# Fitting a nanobody to DSBA oxidoreductase

A tyrosine on a helix of DSBA oxidoreductase, from Pseudomonadota, lies where the starting nanobody's CDR2 and CDR3 loops meet. Its ring offers a broad surface for packing, with nonpolar and charged neighbors nearby. All structures and binding changes described here are computed, not measured.

Target sequence: MKIYYLFDPLCGWCYGASATLQKLNEIYPLTLTPTGLFYQCGRKMDADFARYAWSNDQRIEKLTDQPFSQAYLENVLQGQGEFNSANSLLALTAVQQIAPEKELTVLVALQKARYVDGLDNADLTVVEQVLHKLNLSQSVPLLSEQSTKVALEQRLQFGQQLAKNCGVQGVPQLIVEKDERLHIVPSQLLYGDVQSLDSYLKGL

Starting nanobody: EVQLVESGGGLVQAGGSLRLFCAASGFTSNDLGWAWLRQAPGKRREWVALIDQFGDTYYADSVKDRFTISRDNAKNTVSLQMNSLKPEDTAIYFCARVQYFGPLLWGQGTQVTVSS

Backbone model:
Amino acid sequence: MKIYYLFDPLCGWCYGASATLQKLNEIYPLTLTPTGLFYQCGRKMDADFARYAWSNDQRIEKLTDQPFSQAYLENVLQGQGEFNSANSLLALTAVQQIAPEKELTVLVALQKARYVDGLDNADLTVVEQVLHKLNLSQSVPLLSEQSTKVALEQRLQFGQQLAKNCGVQGVPQLIVEKDERLHIVPSQLLYGDVQSLDSYLKGL
Amino acid sequence: EVQLVESGGGLVQAGGSLRLFCAASGFTSNDLGWAWLRQAPGKRREWVALIDQFGDTYYADSVKDRFTISRDNAKNTVSLQMNSLKPEDTAIYFCARVQYFGPLLWGQGTQVTVSS
């Protein structure tokens, strides 16, 4: 049984699912499968979009109890950065190549930086700081290598094709391969008790 | 495979109105938003309007107070009412299913031409 986790590092709903997925990863290995929802997205934040995003993020917090801090509002949503997951995705790809068992830990740290600490994880400097704090400094030179970008784009192509083949729309999603069949996990299970998700997976 | 199909485009005189429609040809989740984007010749594609799964809307400044986006969850459709049309509104208009403002599915586009 192989479990694909479709995600984007800048997706608030993916951050909303992160607690359940960390607990699930204590039971099953997860294959992180980015789809590129915000990869090289050229959208600059403006006041109307910041208000829109914040309203949506407050709904996520209410459903999931995952915090969206005032620092995130002030420094990220009301900041000057692009809404672009490229640098976070390069970091995850570099980590996958040198320490694949740490990739989920890096994703969670990138999400915490954004939503709790108010540090824009689209900013390369923030991404590098997260890697250093996790003792993954050897991954930092890889972020500028063309081979890392090529590897990332191959991962995105795979994730996009998998989503298309399964008819899934949006992230987060769990897709399970078992006995050469693909199963789409109902998305509401990603925001609930991990035991319900485990029971669903065992019934496949 | 889900496809989005736009309709309602055409030629209209400046000051006139058009209503665009877009329908999905299969299941799409009501938890997704809808958007309209447009692309004039030689220009990059730009956002026009967005409506999320909660009914909250966003409009580009150039169309604010002239355009209205609406969704019909029962019919799995979105529409764009365009009033007080100007020649600079001439473009191919695309509908999209979106998460936040990240597009997931695109339509083929419908031409809107506003003559002076």

Numbering runs sequentially along each chain and follows no antibody scheme, and the target tyrosine is Y52. Each step makes one or more substitutions in the parent sequence, meaning the best design so far.

## 1. L50F

What happens when CDR2's leucine 50 becomes phenylalanine?

Result: Computed binding goes down sharply with L50F. The leucine rests against target Y52, while the variant cannot be placed reliably. The larger, rigid ring probably crowds that tyrosine. The parent sequence stays.

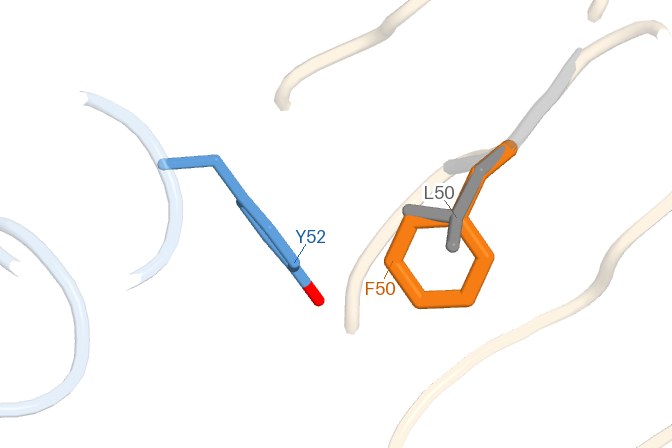
L50F overlaid on the parent's pose, with the old side chain gray, the new one orange and target Y52 blue. Each close-up shows one of several predicted models, with close polar atoms joined by dashes; some don't hold up in repeat predictions, and the text doesn't count them.

## 2. Y58E

How does glutamate compare with tyrosine at CDR2 position 58?

Result: Y58E is predicted to bind more weakly and is dropped. The tyrosine only grazes target D48, and the variant's position is uncertain. Repulsion between the new carboxylate and D48 is a plausible cause.

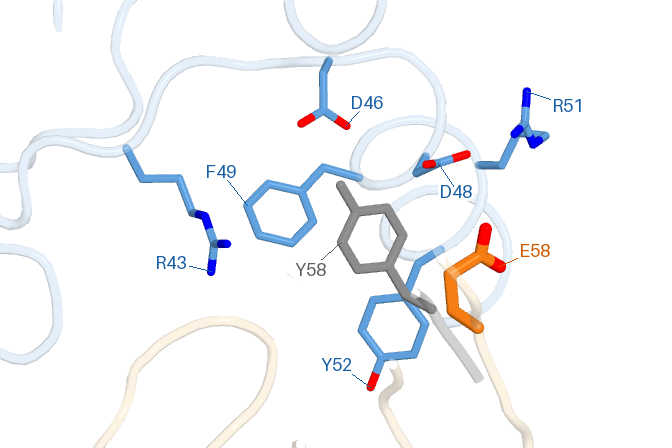
Y58E with target D46, D48, F49 and Y52.

## 3. F27Q+L50Y+F101L

What follows from a substitution in each CDR?

Result: With F27Q+L50Y+F101L, computed binding goes far down, so none is kept. In the parent, the F27 backbone hydrogen-bonds to target Q169, L50 meets target Y52, and F101 sits among target F38, F49 and F83. The variant has no dependable pose. Step 1 makes the ring at position 50 a suspect, but the effects are not separated.

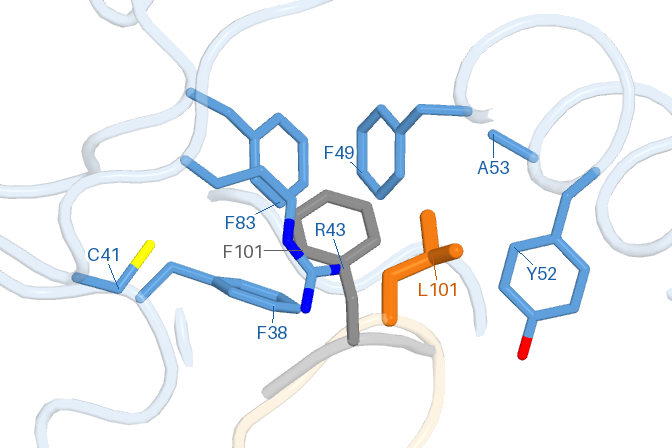
F101L with target F38, F49, Y52 and F83.

## 4. Y100N

What does asparagine do in place of CDR3's Y100?

Result: Computed binding goes down for Y100N, which is set aside. The tyrosine lies against target F38, N56 and F83 and hydrogen-bonds to D57. Asparagine keeps the backbone bond to target Y52 and bonds to N56, but this apparently cannot replace the ring's packing and its reach to D57.

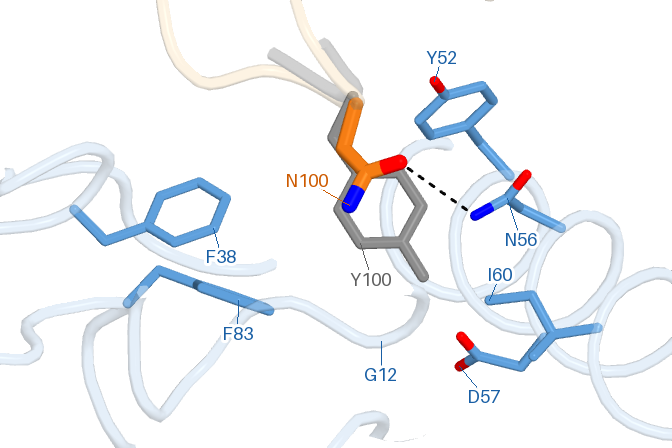
Y100N with target F38, N56, D57 and F83.

## 5. Q99D+F101Y+L104I

How does CDR3 respond to an acid, an added hydroxyl and a differently branched side chain?

Result: Q99D+F101Y+L104I is predicted to bind more weakly, and the parent sequence stands. Binder Q99 and L104 both contact target L37 and G170, Q99 hydrogen-bonds to the V171 backbone, and binder F101 meets the target's phenylalanines. The new contacts are too uncertain to single out a cause.

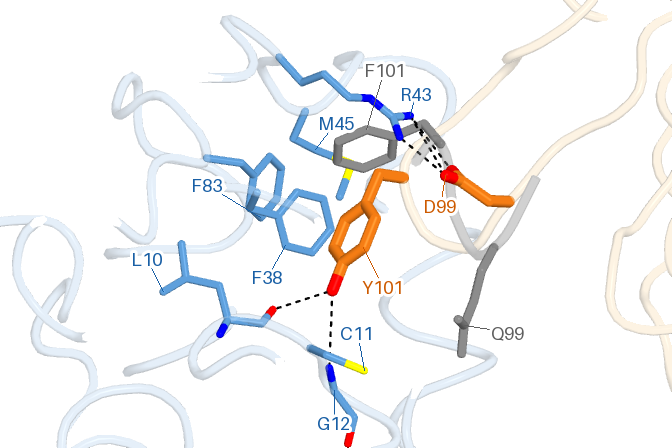
F101Y and Q99D with target C11, F38, R43 and F83.

## 6. F101Y

What does the hydroxyl at position 101 do alone?

Result: F101Y sends computed binding down and is not kept. The ring still meets target F49 and F83 but trades F38 for Y52 and A53, while binder Y100 gains contact with target G12. A polar tip may sit poorly in this largely nonpolar patch.

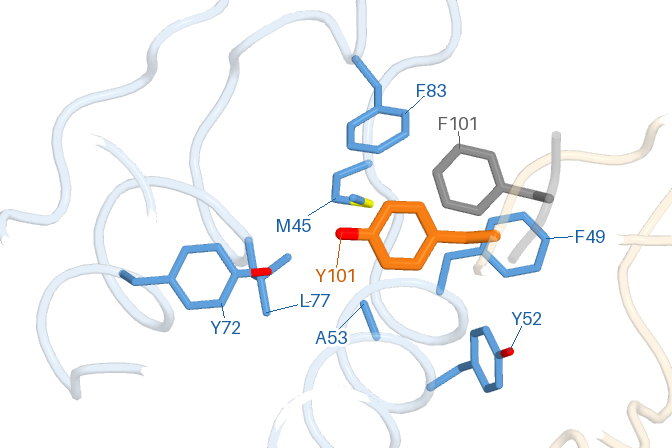
F101Y with target F49, Y52, A53 and F83.

## 7. F101S

What about a small polar residue at the same position?

Result: The F101S variant is predicted to bind more weakly, so phenylalanine stays. No trustworthy pose emerges, but serine is probably too short and polar to cover target F38, F49 and F83 as the ring does.

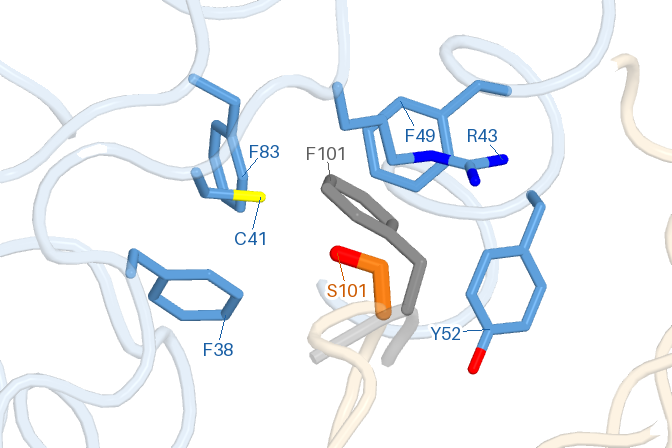
F101S with target F38, F49 and F83.

## 8. Q99T

How does threonine fare at CDR3 position 99?

Result: Computed binding goes down steeply, and Q99T is discarded. Glutamine lies along target L37, G170 and V171 and hydrogen-bonds to the V171 backbone. The variant's placement is unresolved, though a short, branched threonine may be unable to offer that bond as an amide can.

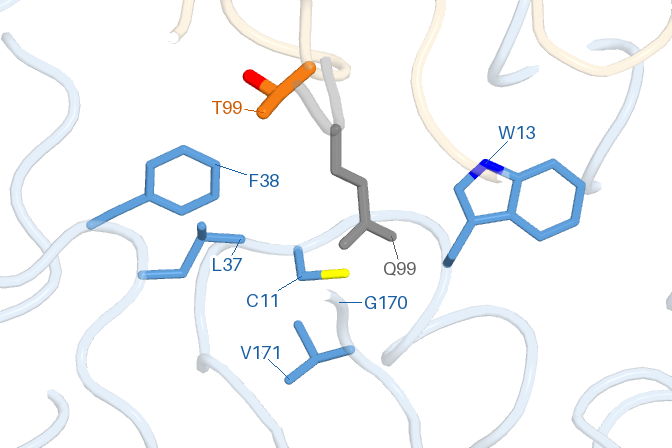
Q99T with target L37, G170 and V171.

## 9. Y100A

What happens with only a methyl side chain at position 100?

Result: Y100A is predicted to bind much more weakly, leaving the parent sequence in place. The variant lacks a reliable pose. Alanine has neither a ring for target F38 and F83 nor a hydroxyl for D57, so this and step 4 suggest that the tyrosine is an anchor.

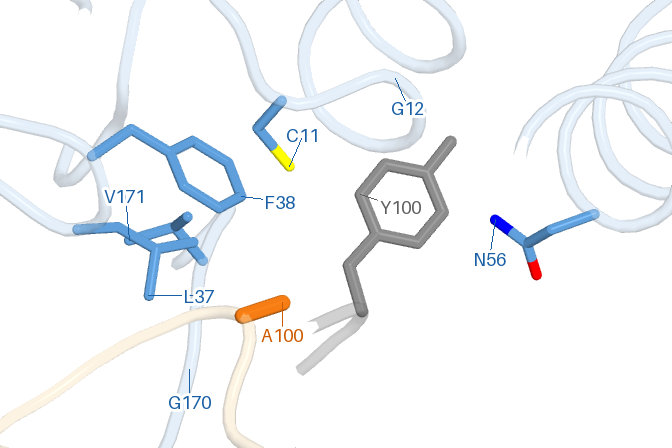
Y100A overlaid on the parent's pose, with target C11, G12, F38 and N56.

## 10. D52Y+L105I

What comes of tyrosine at CDR2 position 52 with isoleucine at CDR3 position 105?

Result: For D52Y+L105I, computed binding goes down by a large margin, and neither is retained. Binder D52 touches target Y52 and forms a salt bridge with R59, whereas binder L105 has no lasting contact. Bulk at position 52 seems the likelier problem, but the variant cannot be placed and the pair is not separated.

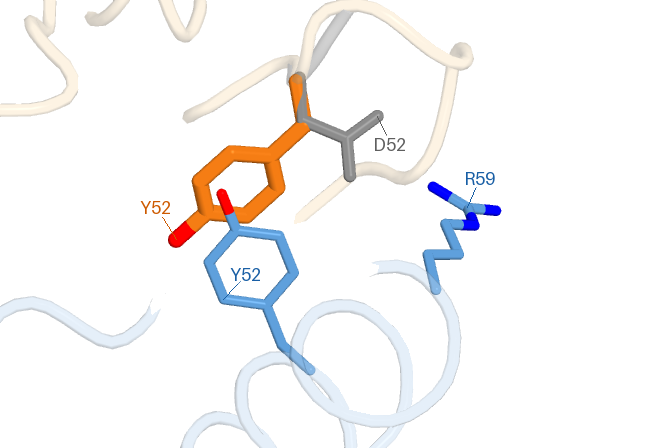
Binder D52Y overlaid on the parent's pose, with target Y52 and R59.

## 11. D52N+F54Y

How do a neutral amide and an added hydroxyl affect CDR2?

Result: D52N+F54Y is predicted to bind much more tightly and becomes the parent sequence. Binder N52 stays against target Y52 and exchanges the R59 salt bridge for a hydrogen bond to N56. Binder Y54 leans on target R59, as phenylalanine does. Binder L50 also gains target F49, and binder D56 gains target Y52 and a hydrogen bond to S55.

With binder D56 available to pair with R59, an amide may be more useful than another acid, although neither substitution can be credited alone.

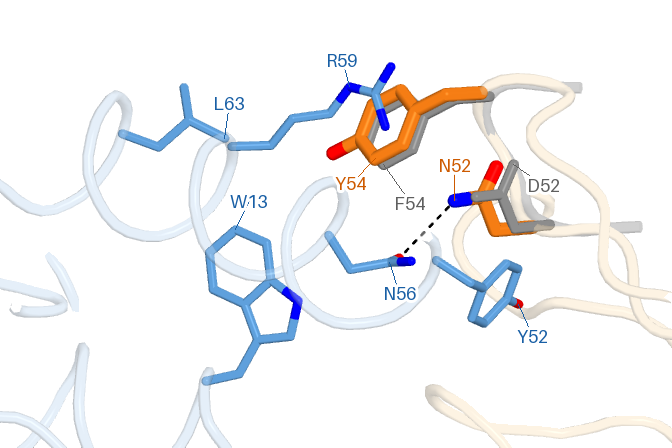
D52N+F54Y with target W13, Y52, N56 and R59.

## 12. Q99N+F101L+G102A

What do a shorter amide, a leucine and an extra methyl group do in CDR3?

Result: Computed binding goes up with Q99N+F101L+G102A, and all are carried forward. N99 keeps the bond to the target V171 backbone, while its packing shifts from V171 to G170. L101 retains target F38, F49 and F83 and swaps C41 and R43 for Y52 and A53. A102 settles against target L37 and F38, which glycine only brushes.

Elsewhere, binder T28 switches from packing to hydrogen bonding with target Q169, and Y54 reaches target W13. Binder Y100 gains target C11 but loses A53 and its backbone bond to Y52. The combination may fit the nonpolar surface more closely.

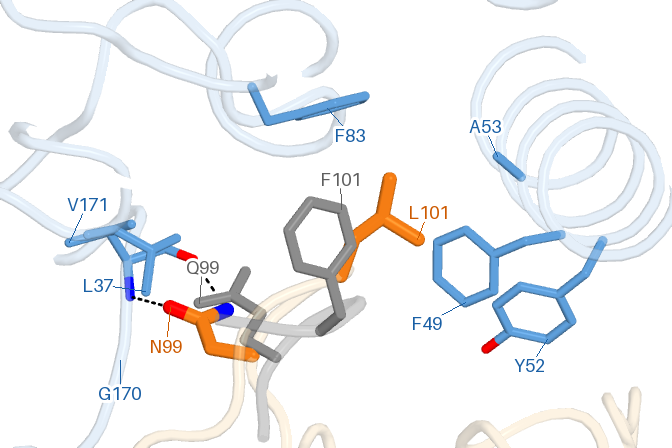
F101L and Q99N with target L37, F49, F83 and V171.

## 13. D56F+Y58G+L101G

What if an acid becomes aromatic while positions 58 and 101 become glycine?

Result: D56F+Y58G+L101G is predicted to bind far more weakly and is rejected. No clear pose remains. The substitutions remove the charge that pairs with target R59, the tyrosine that covers target D48, F49 and Y52 and bonds to D46, and the leucine among the target's phenylalanines. Any of these losses could matter.

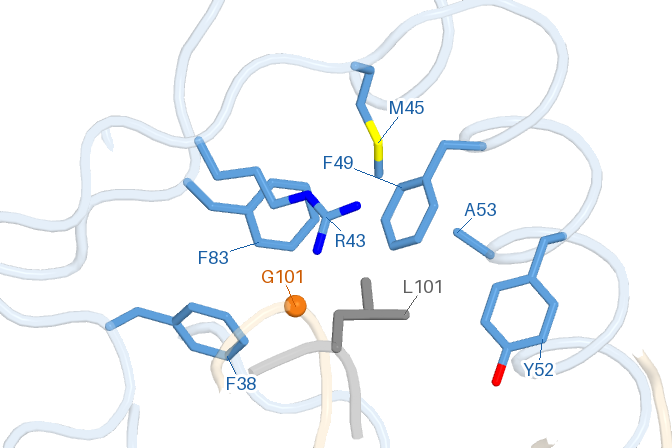
L101G overlaid on the parent's pose, with target F38, F49, Y52 and F83.

## 14. L104V

How does valine compare with leucine at CDR3 position 104?

Result: L104V is predicted to bind more tightly and joins the parent sequence. Leucine rests on target L37, while valine only skims L37 and Q169. These contacts do not explain the gain.

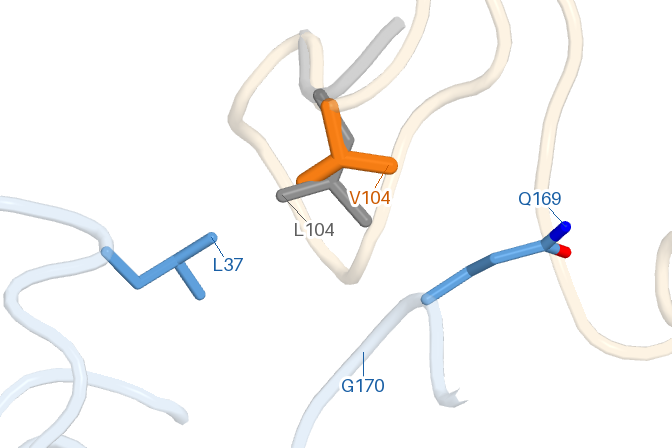
L104V with target L37, Q169 and G170.

## 15. I51V

What does removing a carbon at CDR2 position 51 do?

Result: Computed binding is essentially unchanged with I51V, so isoleucine stays. Either residue makes only glancing contact with target Y52.

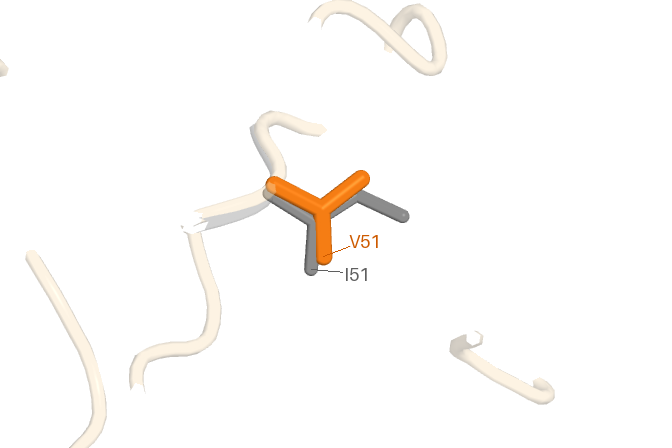
I51V, with no target residue near enough to draw.

## 16. N52D+N99Q+L101Y

What happens when positions 52 and 99 revert and position 101 becomes tyrosine?

Result: Computed binding goes down heavily for N52D+N99Q+L101Y, and the parent sequence is retained. Binder D52 regains the salt bridge to target R59 but loses the bond to N56. Q99 still bonds to target V171, while Y101 leaves target F49, Y52 and A53 for R43 and M45.

Binder L50, Y54 and D56 lose their packing against target F49, W13 and Y52, respectively. Binder W47 gains target F49, and Y100 gains hydrogen bonds to target G12 and Y52, apparently without compensating. The outcome agrees with steps 6, 11 and 12 but isolates no single cause.

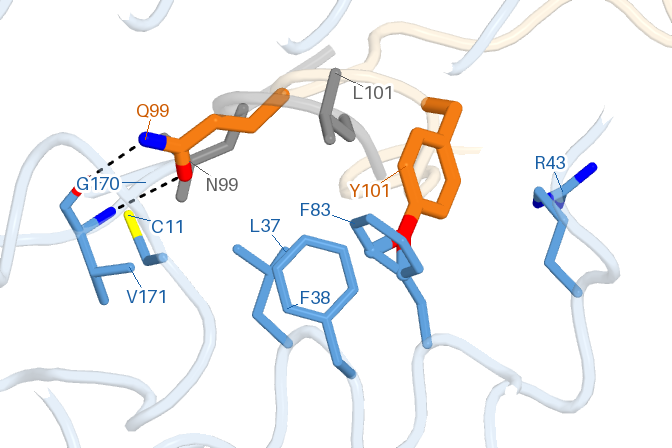
L101Y and N99Q with target L37, F38, R43, F83 and V171.

## 17. L50A

How does alanine fare at CDR2 position 50?

Result: Computed binding goes up, and L50A is adopted. Alanine still touches target Y52 but gives up F49, which binder framework residue W47 now meets. Binder N52 adds packing against target N56. Binder D56 and Y100 lose packing against target Y52 and D57, respectively, and Y58 loses its bond to target D46. Together with steps 1 and 3, this suggests that a small residue leaves the target helix room to settle.

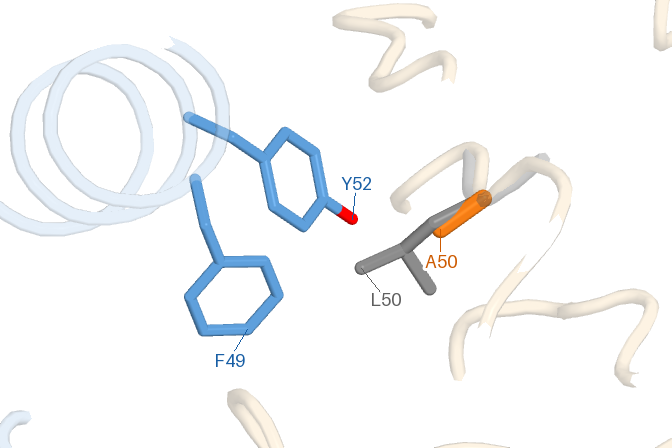
L50A with target F49 and Y52.

## 18. I51T

What does a polar side chain do at position 51?

Result: I51T leaves computed binding about level and is not adopted. Like isoleucine, threonine hardly reaches target Y52, which suggests that this side chain contributes little to the interface.

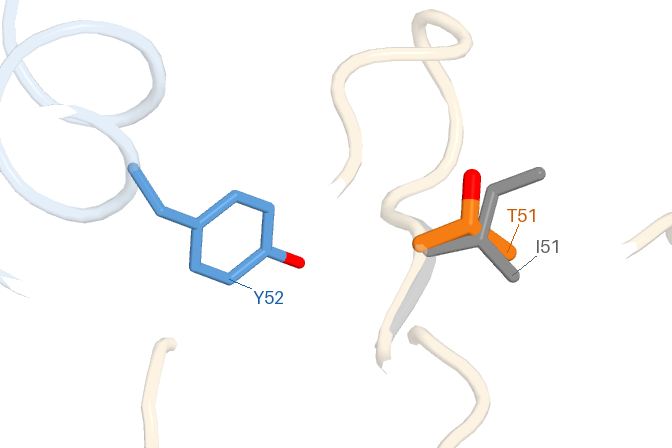
I51T with target Y52.

## What does this target want from a binder?

The best design carries L50A+D52N+F54Y+Q99N+F101L+G102A+L104V. It is predicted to bind much more tightly than the start, and its interface is modelled with confidence.

Final nanobody: EVQLVESGGGLVQAGGSLRLFCAASGFTSNDLGWAWLRQAPGKRREWVAAINQYGDTYYADSVKDRFTISRDNAKNTVSLQMNSLKPEDTAIYFCARVNYLAPVLWGQGTQVTVSS

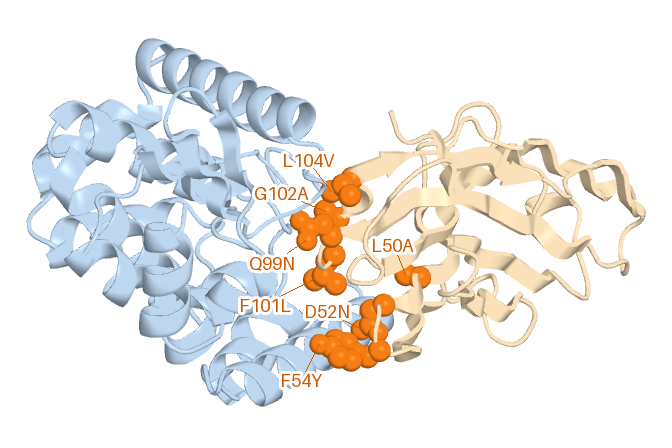
The final complex, with the target pale blue, the binder pale orange and side chains that differ from the start as orange spheres.

In CDR3, the predictions favor tyrosine at position 100, where it finally lies against target C11, G12, W13, F38 and I60 and hydrogen-bonds to D57. Position 101 suits a sizeable nonpolar side chain for target F38, F49 and F83, and position 99 an amide for the V171 backbone. Binder N99, L101 and A102 are favored as a set, and V104 for reasons the contacts leave unclear.

In CDR2, the predictions favor a small residue at position 50 beside target Y52, along with the pair N52 and Y54, which meets target N56, W13 and R59. Binder D56 keeps a salt bridge to target R59, and Y58 covers target D48, F49 and Y52. CDR1 stays against target Q169, though its contribution is never tested alone.

The predictions argue against an aromatic ring at binder position 50, glutamate at 58, threonine at 99, small replacements for Y100 and hydroxyl-bearing residues at 101.